# Nanobody design review: prefoldin subunit 2

The target is prefoldin subunit 2 from Saccharomycetaceae.

Target sequence: MEQRNNVFQAKYNEYKQILEELQTKIIELGHDKDEHTIVIKTLKDAEPTRKCYRMIGGALVESDVQTSLPILETKKENIEGTISKMKETLIQTAKEFEKWKKDNKIQVVKN

Starting nanobody, numbered sequentially like the target: EVQLLESGGGLVQAGDSLRLSCAASGRTLRLPTSGWFRQAPGKEREFVAAIKRLSGSTYYADSVKGRFTISRDNAKNTVYLQMNSLKPEDTAIYYCAATWFALDSDYYRPDEFAYWGQGTQVTVSS

The two are predicted to dock like this:
């Protein structure tokens, strides 16, 4: 009984930790996506040849709007794709957790 | 703060076996997927193997299927790569990596992994 409870508690904590990490990282990526969205909107209002700067390897490199905008749009699309895959992982992990709790008759224990 | 530490690399002869270890700490203890990549001189980093922490599902590059086995010891927070029937073309720096993705994939790209160890050299002589 005590050994079984320790194993179930460890697995319960493992599920909780992974779910919390996924939620935290999805929020972080959401902020990154929003920052890209703001910059892209600003650049779409500018002339294509207007100077702008890109961060490459910790250095500011001179560029222009017509070169930078597609790069930023691709980066935003990649972030959105990552968020989507992480949300799918979150949903699948949550479903596995509920099934695991049901299959093992897990009760929530107050600490 | 977050560390993945590889060990177990070395010089071996073709046909030999070698076992790599990757100890996890910090945030990597909470990530659902661990994997191994390798980089031979002058080549890009390539996928070797991955394991999903919760399900235990494993995935392998075609070049290593049947010879390499990825496994995990939850009590030690360590991921292993057992490499059997080593060939000279397996010579590379081997990197442990971790990520938030746990969905099924036939192939993992290096840019899908967020945390990387410093690598351990494996050299296979003929």
């Amino acid at each position: 009984m005590e050994q079984r409870n320790n194993v179930f508690q460890a697995k319960y904590n493992e599920y909780k930790q992974i779910l919390e990490e996924l939620q935290t990282k999805i929020i972080e990526l959401g902020h990154d996506k929003d920052e890209h969205t703001i910059v892209i909107k600003t650049l779409k209002d500018a002339e294509p040849t207007r100077k702008c700067y890109r961060m490459i390897g910790g250095a500011l490199v001179e560029s222009d709007v017509q070169t930078s905008l597609p790069i930023l749009e691709t980066k935003k699309e990649n972030i959105e794709g990552t968020i989507s895959k992480m949300k799918e992982t979150l949903i699948q992990t949550a479903k596995e957790f509920e099934k695991w709790k049901k299959d093992n008759k897990i009760q929530v224990v107050k600490n | 703060e977050v560390q993945l530490l590889e060990s177990g690399g070395g010089l071996v002869q073709a046909g030999d076996s070698l076992r790599l270890s990757c100890a996890a700490s910090g945030r990597t203890l909470r990530l659902p997927t661990s994997g191994w990549f390798r980089q031979a001189p002058g080549k890009e980093r390539e996928f070797v193997a991955a394991i999903k922490r919760l399900s235990g599902s494993t995935y392998y590059a075609d070049s290593v299927k049947g010879r390499f086995t990825i496994s995990r010891d939850n009590a030690k927070n360590t991921v292993y790569l057992q490499m059997n029937s080593l060939k000279p073309e397996d010579t590379a720096i081997y990197y442990c990596a971790a990520t938030w993705f746990a969905l099924d994939s036939d192939y993992y790209r290096p840019d899908e992994f967020a945390y990387w160890g410093q690598g351990t050299q494996v050299t296979v002589s003929s």

All structures and outcomes here are a structural model's predictions, unverified by experiment.

Round 1. The swaps are T28F in CDR1 and S55T in CDR2, where neither old residue holds a steady contact with the target. The model expects binding to rise sharply, and both swaps carry forward. Phe28 lies against target Glu21, Thr24 and Lys25, while Thr55 only grazes target Lys11 and Glu96. Binder Glu1 gains a salt bridge to target Lys25, and binder Arg27 loses one to target Glu21. The ring plausibly helps by covering the nonpolar stretches of these polar side chains, though its effect is not isolated.

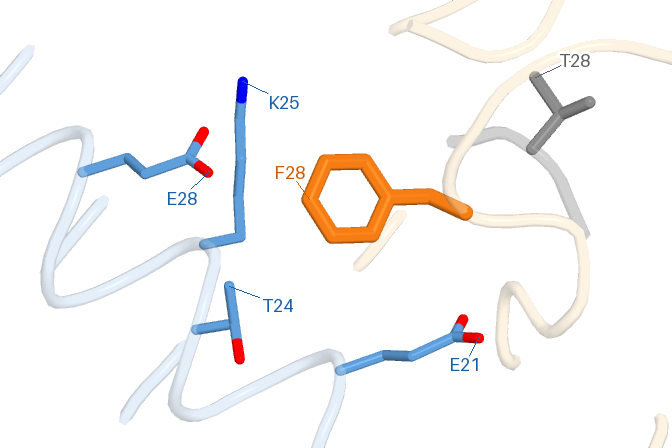
T28F near target Glu21, Thr24, Lys25 and Glu28, with the old side chain gray, the new one orange and target residues blue. Throughout, dashed lines are the polar contacts of just the one model drawn; a bond that most other predictions lack is treated as absent in the text.

Round 2. L54Y replaces a CDR2 leucine that rests against target Glu14, Tyr15 and Ile18 and makes a backbone hydrogen bond to Lys11. Y115R replaces a CDR3 tyrosine that brushes target Lys25. This variant is predicted to bind far more weakly than the best design so far, and is dropped. The model cannot place it reliably, so contacts offer no explanation. Tyrosine may fit the leucine's site poorly, or Lys25 may repel the arginine.

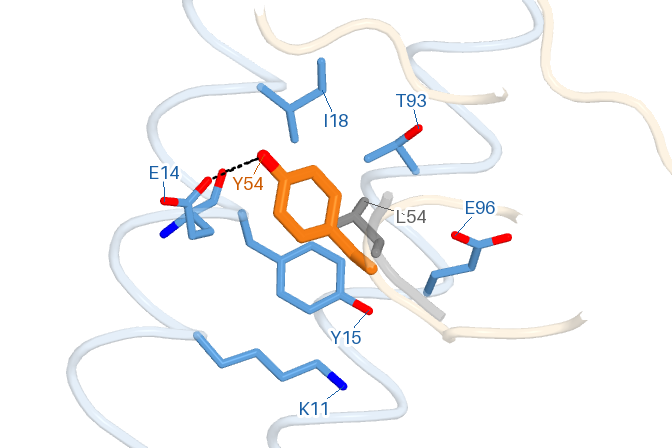
L54Y with target Lys11, Glu14, Tyr15, Ile18, Thr93 and Glu96.

Round 3. F28T removes the ring lying on target Glu21, Thr24 and Lys25, and F101L replaces a CDR3 ring that covers target Thr82, Lys85 and Met86. The predicted outcome, compared with the best design so far, is a large loss. Thr28 holds no steady contact, and Leu101 keeps Lys85 and Met86 but misses Thr82. Both smaller side chains probably bury less surface, and both phenylalanines stay.

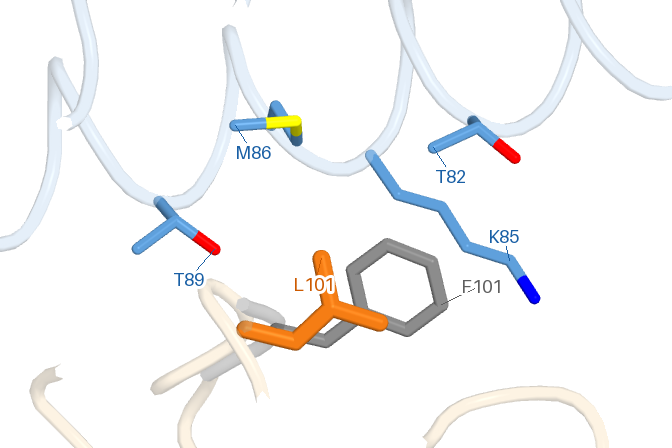
F101L with target Thr82, Lys85, Met86 and Thr89.

Round 4. In CDR1, R27F replaces an arginine salt-bridged to target Glu28, and L29I a leucine that skims target Glu21. As modelled, the pair likely makes the nanobody a much looser binder and is not kept. No dependable pose emerges. Phenylalanine cannot pair with the glutamate, and isoleucine's branching might disturb the loop, but either reason is conjecture.

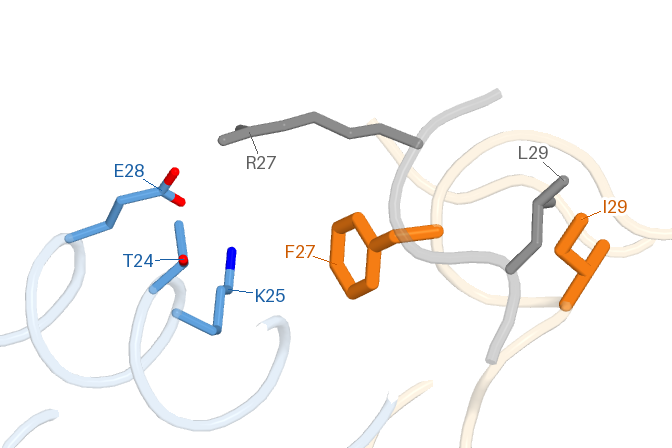
R27F and L29I with target Thr24, Lys25 and Glu28.

Round 5. In CDR2, R53L replaces an arginine that contacts target Ile18 and forms a salt bridge with Glu14, and T55S undoes the threonine grazing target Lys11 and Glu96. The model expects binding to hold, so the best design so far stands. Leu53 keeps the Ile18 contact without the bridge, and Ser55 still brushes Lys11. Unless the swaps offset each other, neither that bridge nor the threonine matters much, which points to Phe28 as the source of round 1's gain.

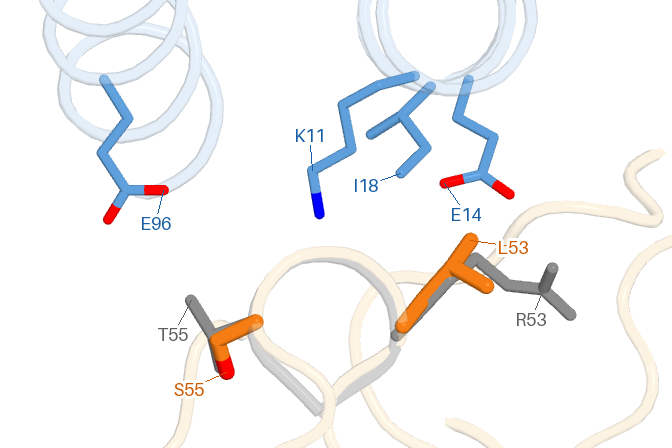
R53L and T55S with target Lys11, Glu14, Ile18 and Glu96.

Round 6. R30Y replaces a CDR1 arginine that hydrogen-bonds to target Gln17 and forms a salt bridge with Glu21. Y115W enlarges the ring brushing target Lys25. The variant is predicted to bind more weakly than the best design so far, and is set aside. Tyr30 spreads over target Glu14, Gln17, Ile18 and Glu21 but lacks the bridge and the Gln17 hydrogen bond, while Trp115 makes no lasting contact. Broader packing may not repay the loss of positive charge on this acidic patch.

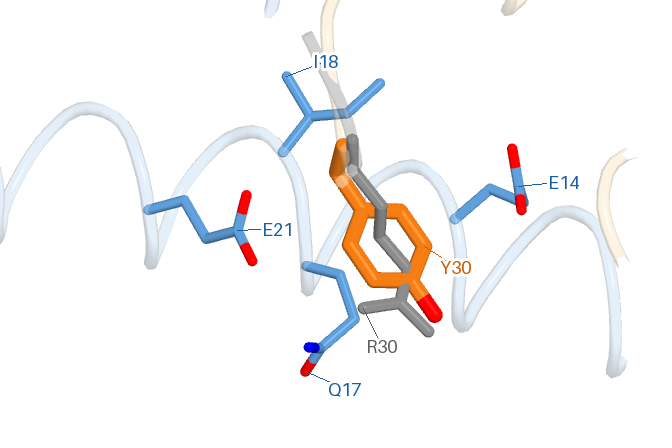
R30Y with target Glu14, Gln17, Ile18 and Glu21.

Round 7. L54R puts a charge in place of the leucine on target Glu14, Tyr15 and Ile18, and F101Y adds a hydroxyl to the ring on target Thr82, Lys85 and Met86. The computed binding outcome is a large loss, and neither swap is kept. Arg54 retains Tyr15 and forms a salt bridge with target Glu96, but leaves Glu14 and Ile18. Tyr101 retains only Lys85. The new bridge apparently cannot make up for the lost nonpolar packing.

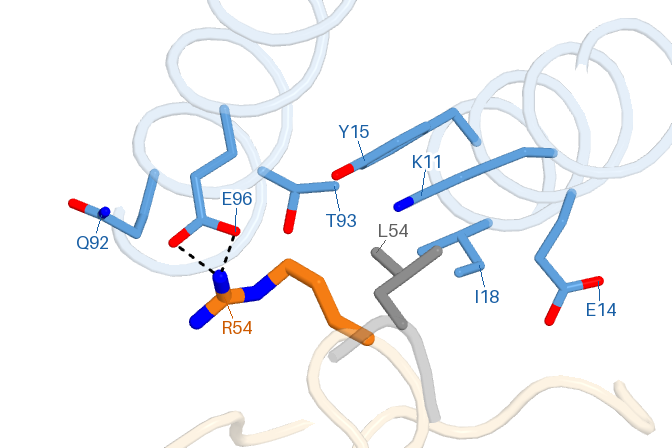
L54R with target Lys11, Glu14, Tyr15, Ile18, Gln92, Thr93 and Glu96.

Round 8. L54Y again replaces the leucine on target Glu14, Tyr15 and Ile18, now with W100P in CDR3. Trp100 spans target Glu21, Leu22, Lys25 and Met86, and its backbone hydrogen-bonds to Thr89. These swaps are expected to make a far looser binder and are discarded. The model finds no trustworthy pose. Proline would remove a broad ring and constrain the backbone, but L54Y also appeared in round 2's unplaced variant, so either could be responsible.

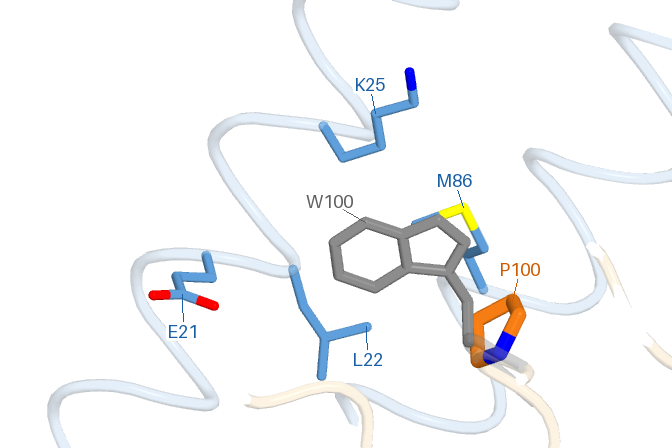
W100P, laid onto the earlier design's pose, with target Glu21, Leu22, Lys25 and Met86.

Round 9. L31K replaces a CDR1 leucine with no steady target contact. A102L replaces a CDR3 alanine that touches target Thr89 and hydrogen-bonds to it through the backbone. The model expects binding to rise, and both swaps join the best design so far. Leu102 preserves the Thr89 contacts and extends to target Gln92, and binder Phe28 now also reaches target Glu28. Lys31 stays unengaged. The leucine's added surface is the visible explanation, although the lysine could help indirectly.

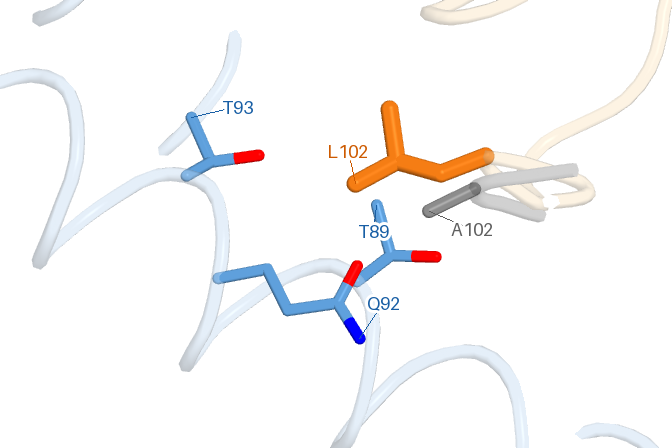
A102L with target Thr89, Gln92 and Thr93.

Round 10. R27T replaces the arginine paired with target Glu28, and E112P the CDR3 glutamate paired with target Lys85. This variant is expected to bind much more weakly than the best design so far, and goes no further. Its placement is too uncertain to read contacts from. Neither new residue can form a salt bridge, and proline may also reshape CDR3.

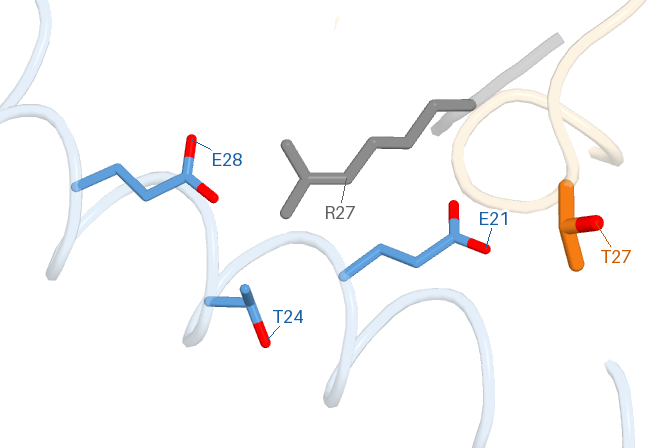
R27T, laid onto the earlier design's pose, with target Glu21, Thr24 and Glu28.

Round 11. The swaps are K52R in CDR2 and D104Y in CDR3, both at residues without steady target contacts. Against the best design so far, the predicted outcome is a gain, and both carry forward. Arg52 forms a salt bridge with target Glu96, and Tyr104 lightly touches target Gln92. Binder Arg30 loses its hydrogen bond to target Gln17, and binder Arg53 leaves target Ile18. Arginine's longer reach may explain the gain, as may removing an aspartate from a binder facing many glutamates.

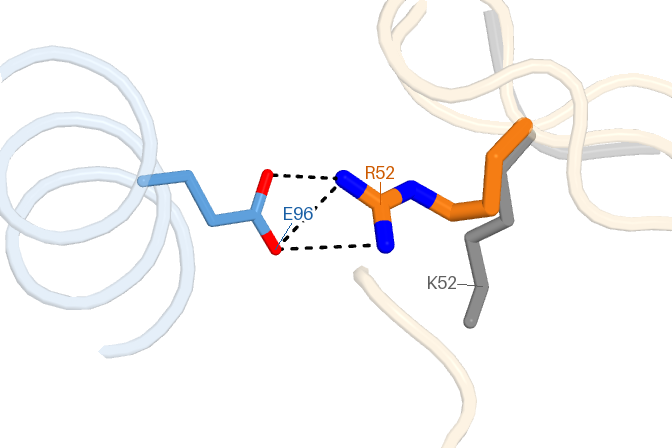
K52R with target Glu96.

Round 12. F28T removes the ring on target Glu21, Thr24, Lys25 and Glu28, and Y104D reverses the tyrosine grazing target Gln92. Together they likely make a much looser binder, as modelled, so neither is adopted. Neither new residue holds a contact, and salt bridges from binder Glu1, Arg27 and Arg30 to target Lys25, Glu28 and Glu14, respectively, disappear. Read with round 3, this suggests that Phe28 helps seat the surrounding residues.

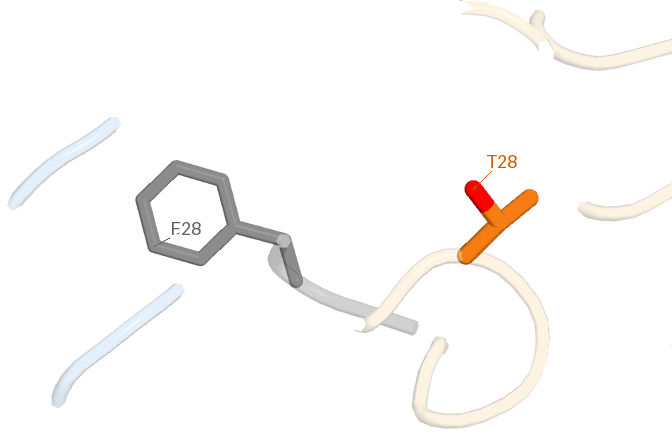
F28T, with the old binder laid onto the new pose and no target residue near enough to draw.

Round 13. R27K changes the arginine bridged to target Glu28, and F101D the ring on target Thr82, Lys85 and Met86. The model expects binding to fall steeply, and the pair is rejected. The pose shifts, Lys27 holds no contact despite its charge, and Asp101 merely brushes target Thr89. Aspartate forms no bridge to Lys85, suggesting that this site favors nonpolar cover over an opposite charge.

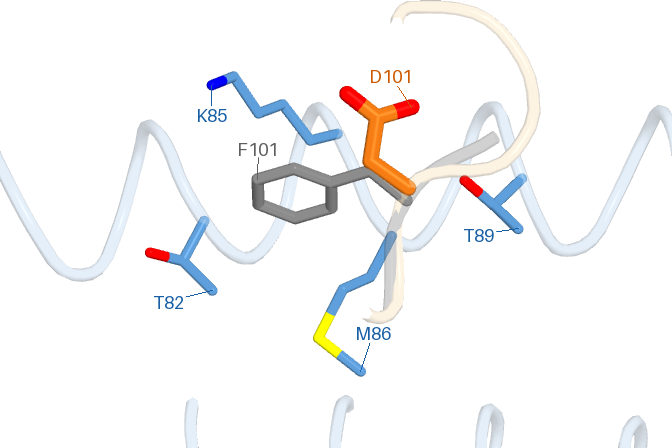
F101D with target Thr82, Lys85, Met86 and Thr89.

Round 14. F28R replaces the ring on target Glu21, Thr24, Lys25 and Glu28, and F101A the ring on target Thr82, Lys85 and Met86. The variant is predicted to show far weaker binding than the best design so far, and is dropped. Arg28 keeps some packing and pairs with Glu28, but sits near the like charge of Lys25. Ala101 only skims target Thr89, and binder Leu102 loses its hydrogen bond there. Repulsion and lost packing may both contribute.

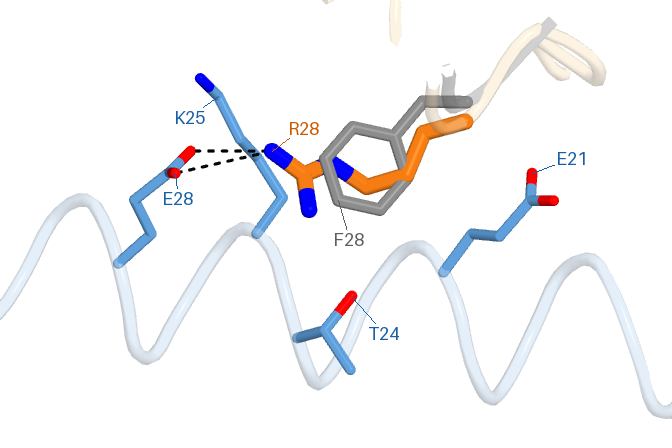
F28R with target Glu21, Thr24, Lys25 and Glu28.

Round 15. F28M trades the same CDR1 ring for a flexible chain, and R53H replaces the arginine bridged to target Glu14. The computed outcome is a large loss, leaving the best design so far unchanged. Met28 finds no steady contact, His53 rests on target Ile18, and the bridges lost in round 12 vanish again. Since position 53 appeared tolerant in round 5, the missing ring is the likelier cause. Nonpolar character alone seems insufficient at 28.

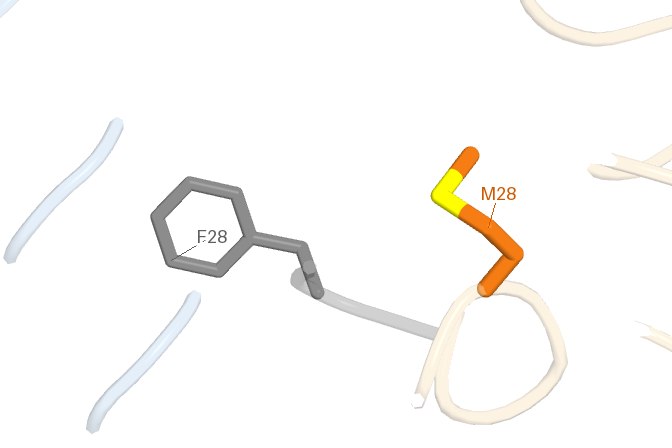
F28M, with the old binder laid onto the new pose and no target residue near enough to draw.

Round 16. K31L reverses the unengaged lysine, and L102P replaces the leucine that contacts target Thr89 and Gln92 and makes a backbone hydrogen bond to Thr89. The pair is predicted to make a far looser binder and is not retained. Leu31 remains out of contact, while Pro102 lies against target Lys85 and Glu88 and loses the hydrogen bond. Proline has no backbone NH and restricts the loop, either of which could undo the Thr89 contact.

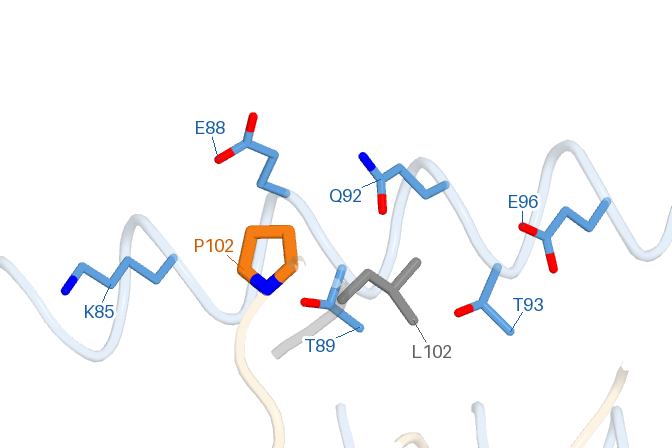
L102P with target Lys85, Glu88, Thr89, Gln92, Thr93 and Glu96.

Round 17. R53T replaces the arginine paired with target Glu14, and L102P again replaces the leucine on target Thr89 and Gln92. The model expects binding to fall sharply, and neither swap is kept. Thr53 contacts target Ile18, Pro102 meets only target Lys85, and binder Phe101 slips off target Met86. A large predicted loss beside different partner swaps implicates the proline.

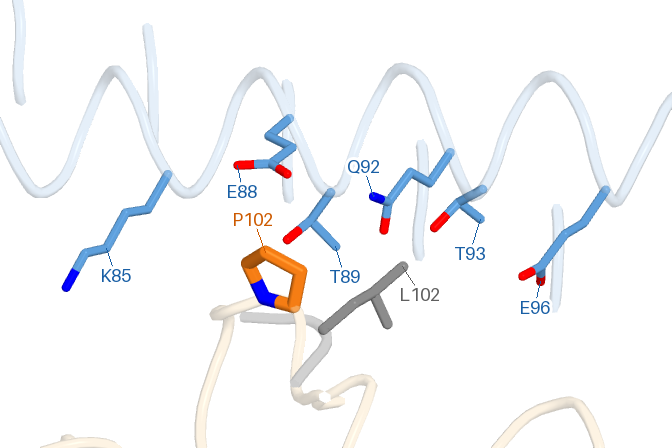
L102P with target Lys85, Glu88, Thr89, Gln92, Thr93 and Glu96.

Round 18. L29H replaces the leucine skimming target Glu21. W100D replaces the tryptophan that spans target Glu21, Leu22, Lys25 and Met86 and makes a backbone hydrogen bond to Thr89. The variant is expected to bind far more weakly than the best design so far, and is discarded. His29 holds no contact, Asp100 retains only Met86, and binder Phe28 loses target Glu21. A small acid probably suits this partly nonpolar site poorly.

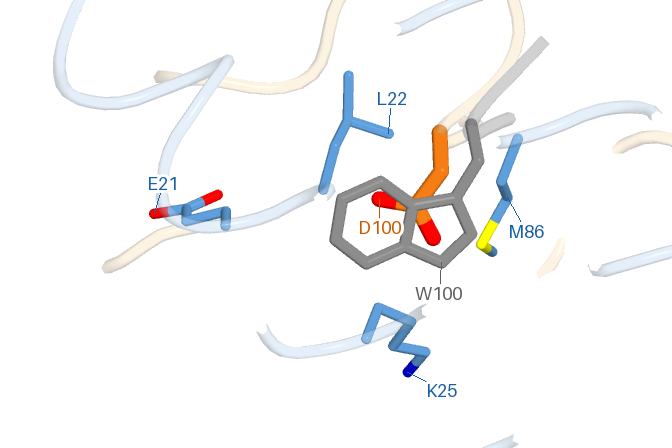
W100D with target Glu21, Leu22, Lys25 and Met86.

The best design overall comes from round 11 and carries T28F, L31K, K52R, S55T, A102L and D104Y. It is predicted to bind far better than the start, with a confidently modelled interface.

Final sequence: EVQLLESGGGLVQAGDSLRLSCAASGRFLRKPTSGWFRQAPGKEREFVAAIRRLTGSTYYADSVKGRFTISRDNAKNTVYLQMNSLKPEDTAIYYCAATWFLLYSDYYRPDEFAYWGQGTQVTVSS

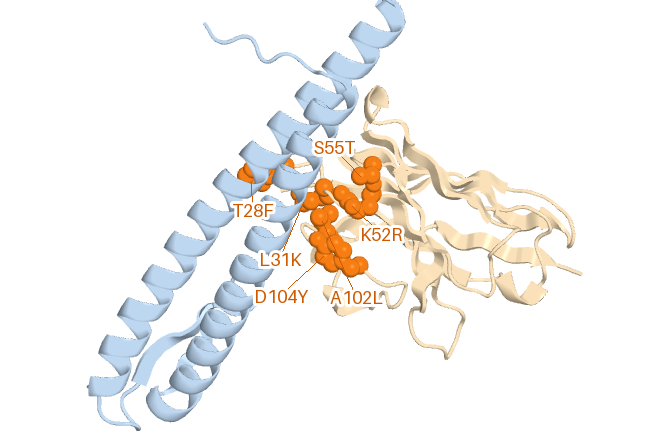
The final complex, with the target pale blue, the binder pale orange and side chains that differ from the start as orange spheres.

On this helical target, the predictions favor broad nonpolar side chains flanked by complementary charges, though paired swaps make each position's share an inference. The best-supported choice is binder Phe28, across target Glu21, Thr24, Lys25 and Glu28. The predictions also favor Trp100 over target Leu22 and Met86, Phe101 over target Thr82, Lys85 and Met86, Leu54 against target Tyr15 and Ile18, and Leu102 beside target Thr89 and Gln92, with its backbone hydrogen bond intact.

Around that core, the favored charges are binder Arg27 for target Glu28, Arg30 for target Glu14 and Glu21, Arg52 for target Glu96, and Glu112 for target Lys85. Binder positions 53 and 55 appear more forgiving. The predictions argue against replacing the rings at 28, 100 and 101, putting proline in CDR3's contact positions, or giving up nonpolar packing to gain a salt bridge.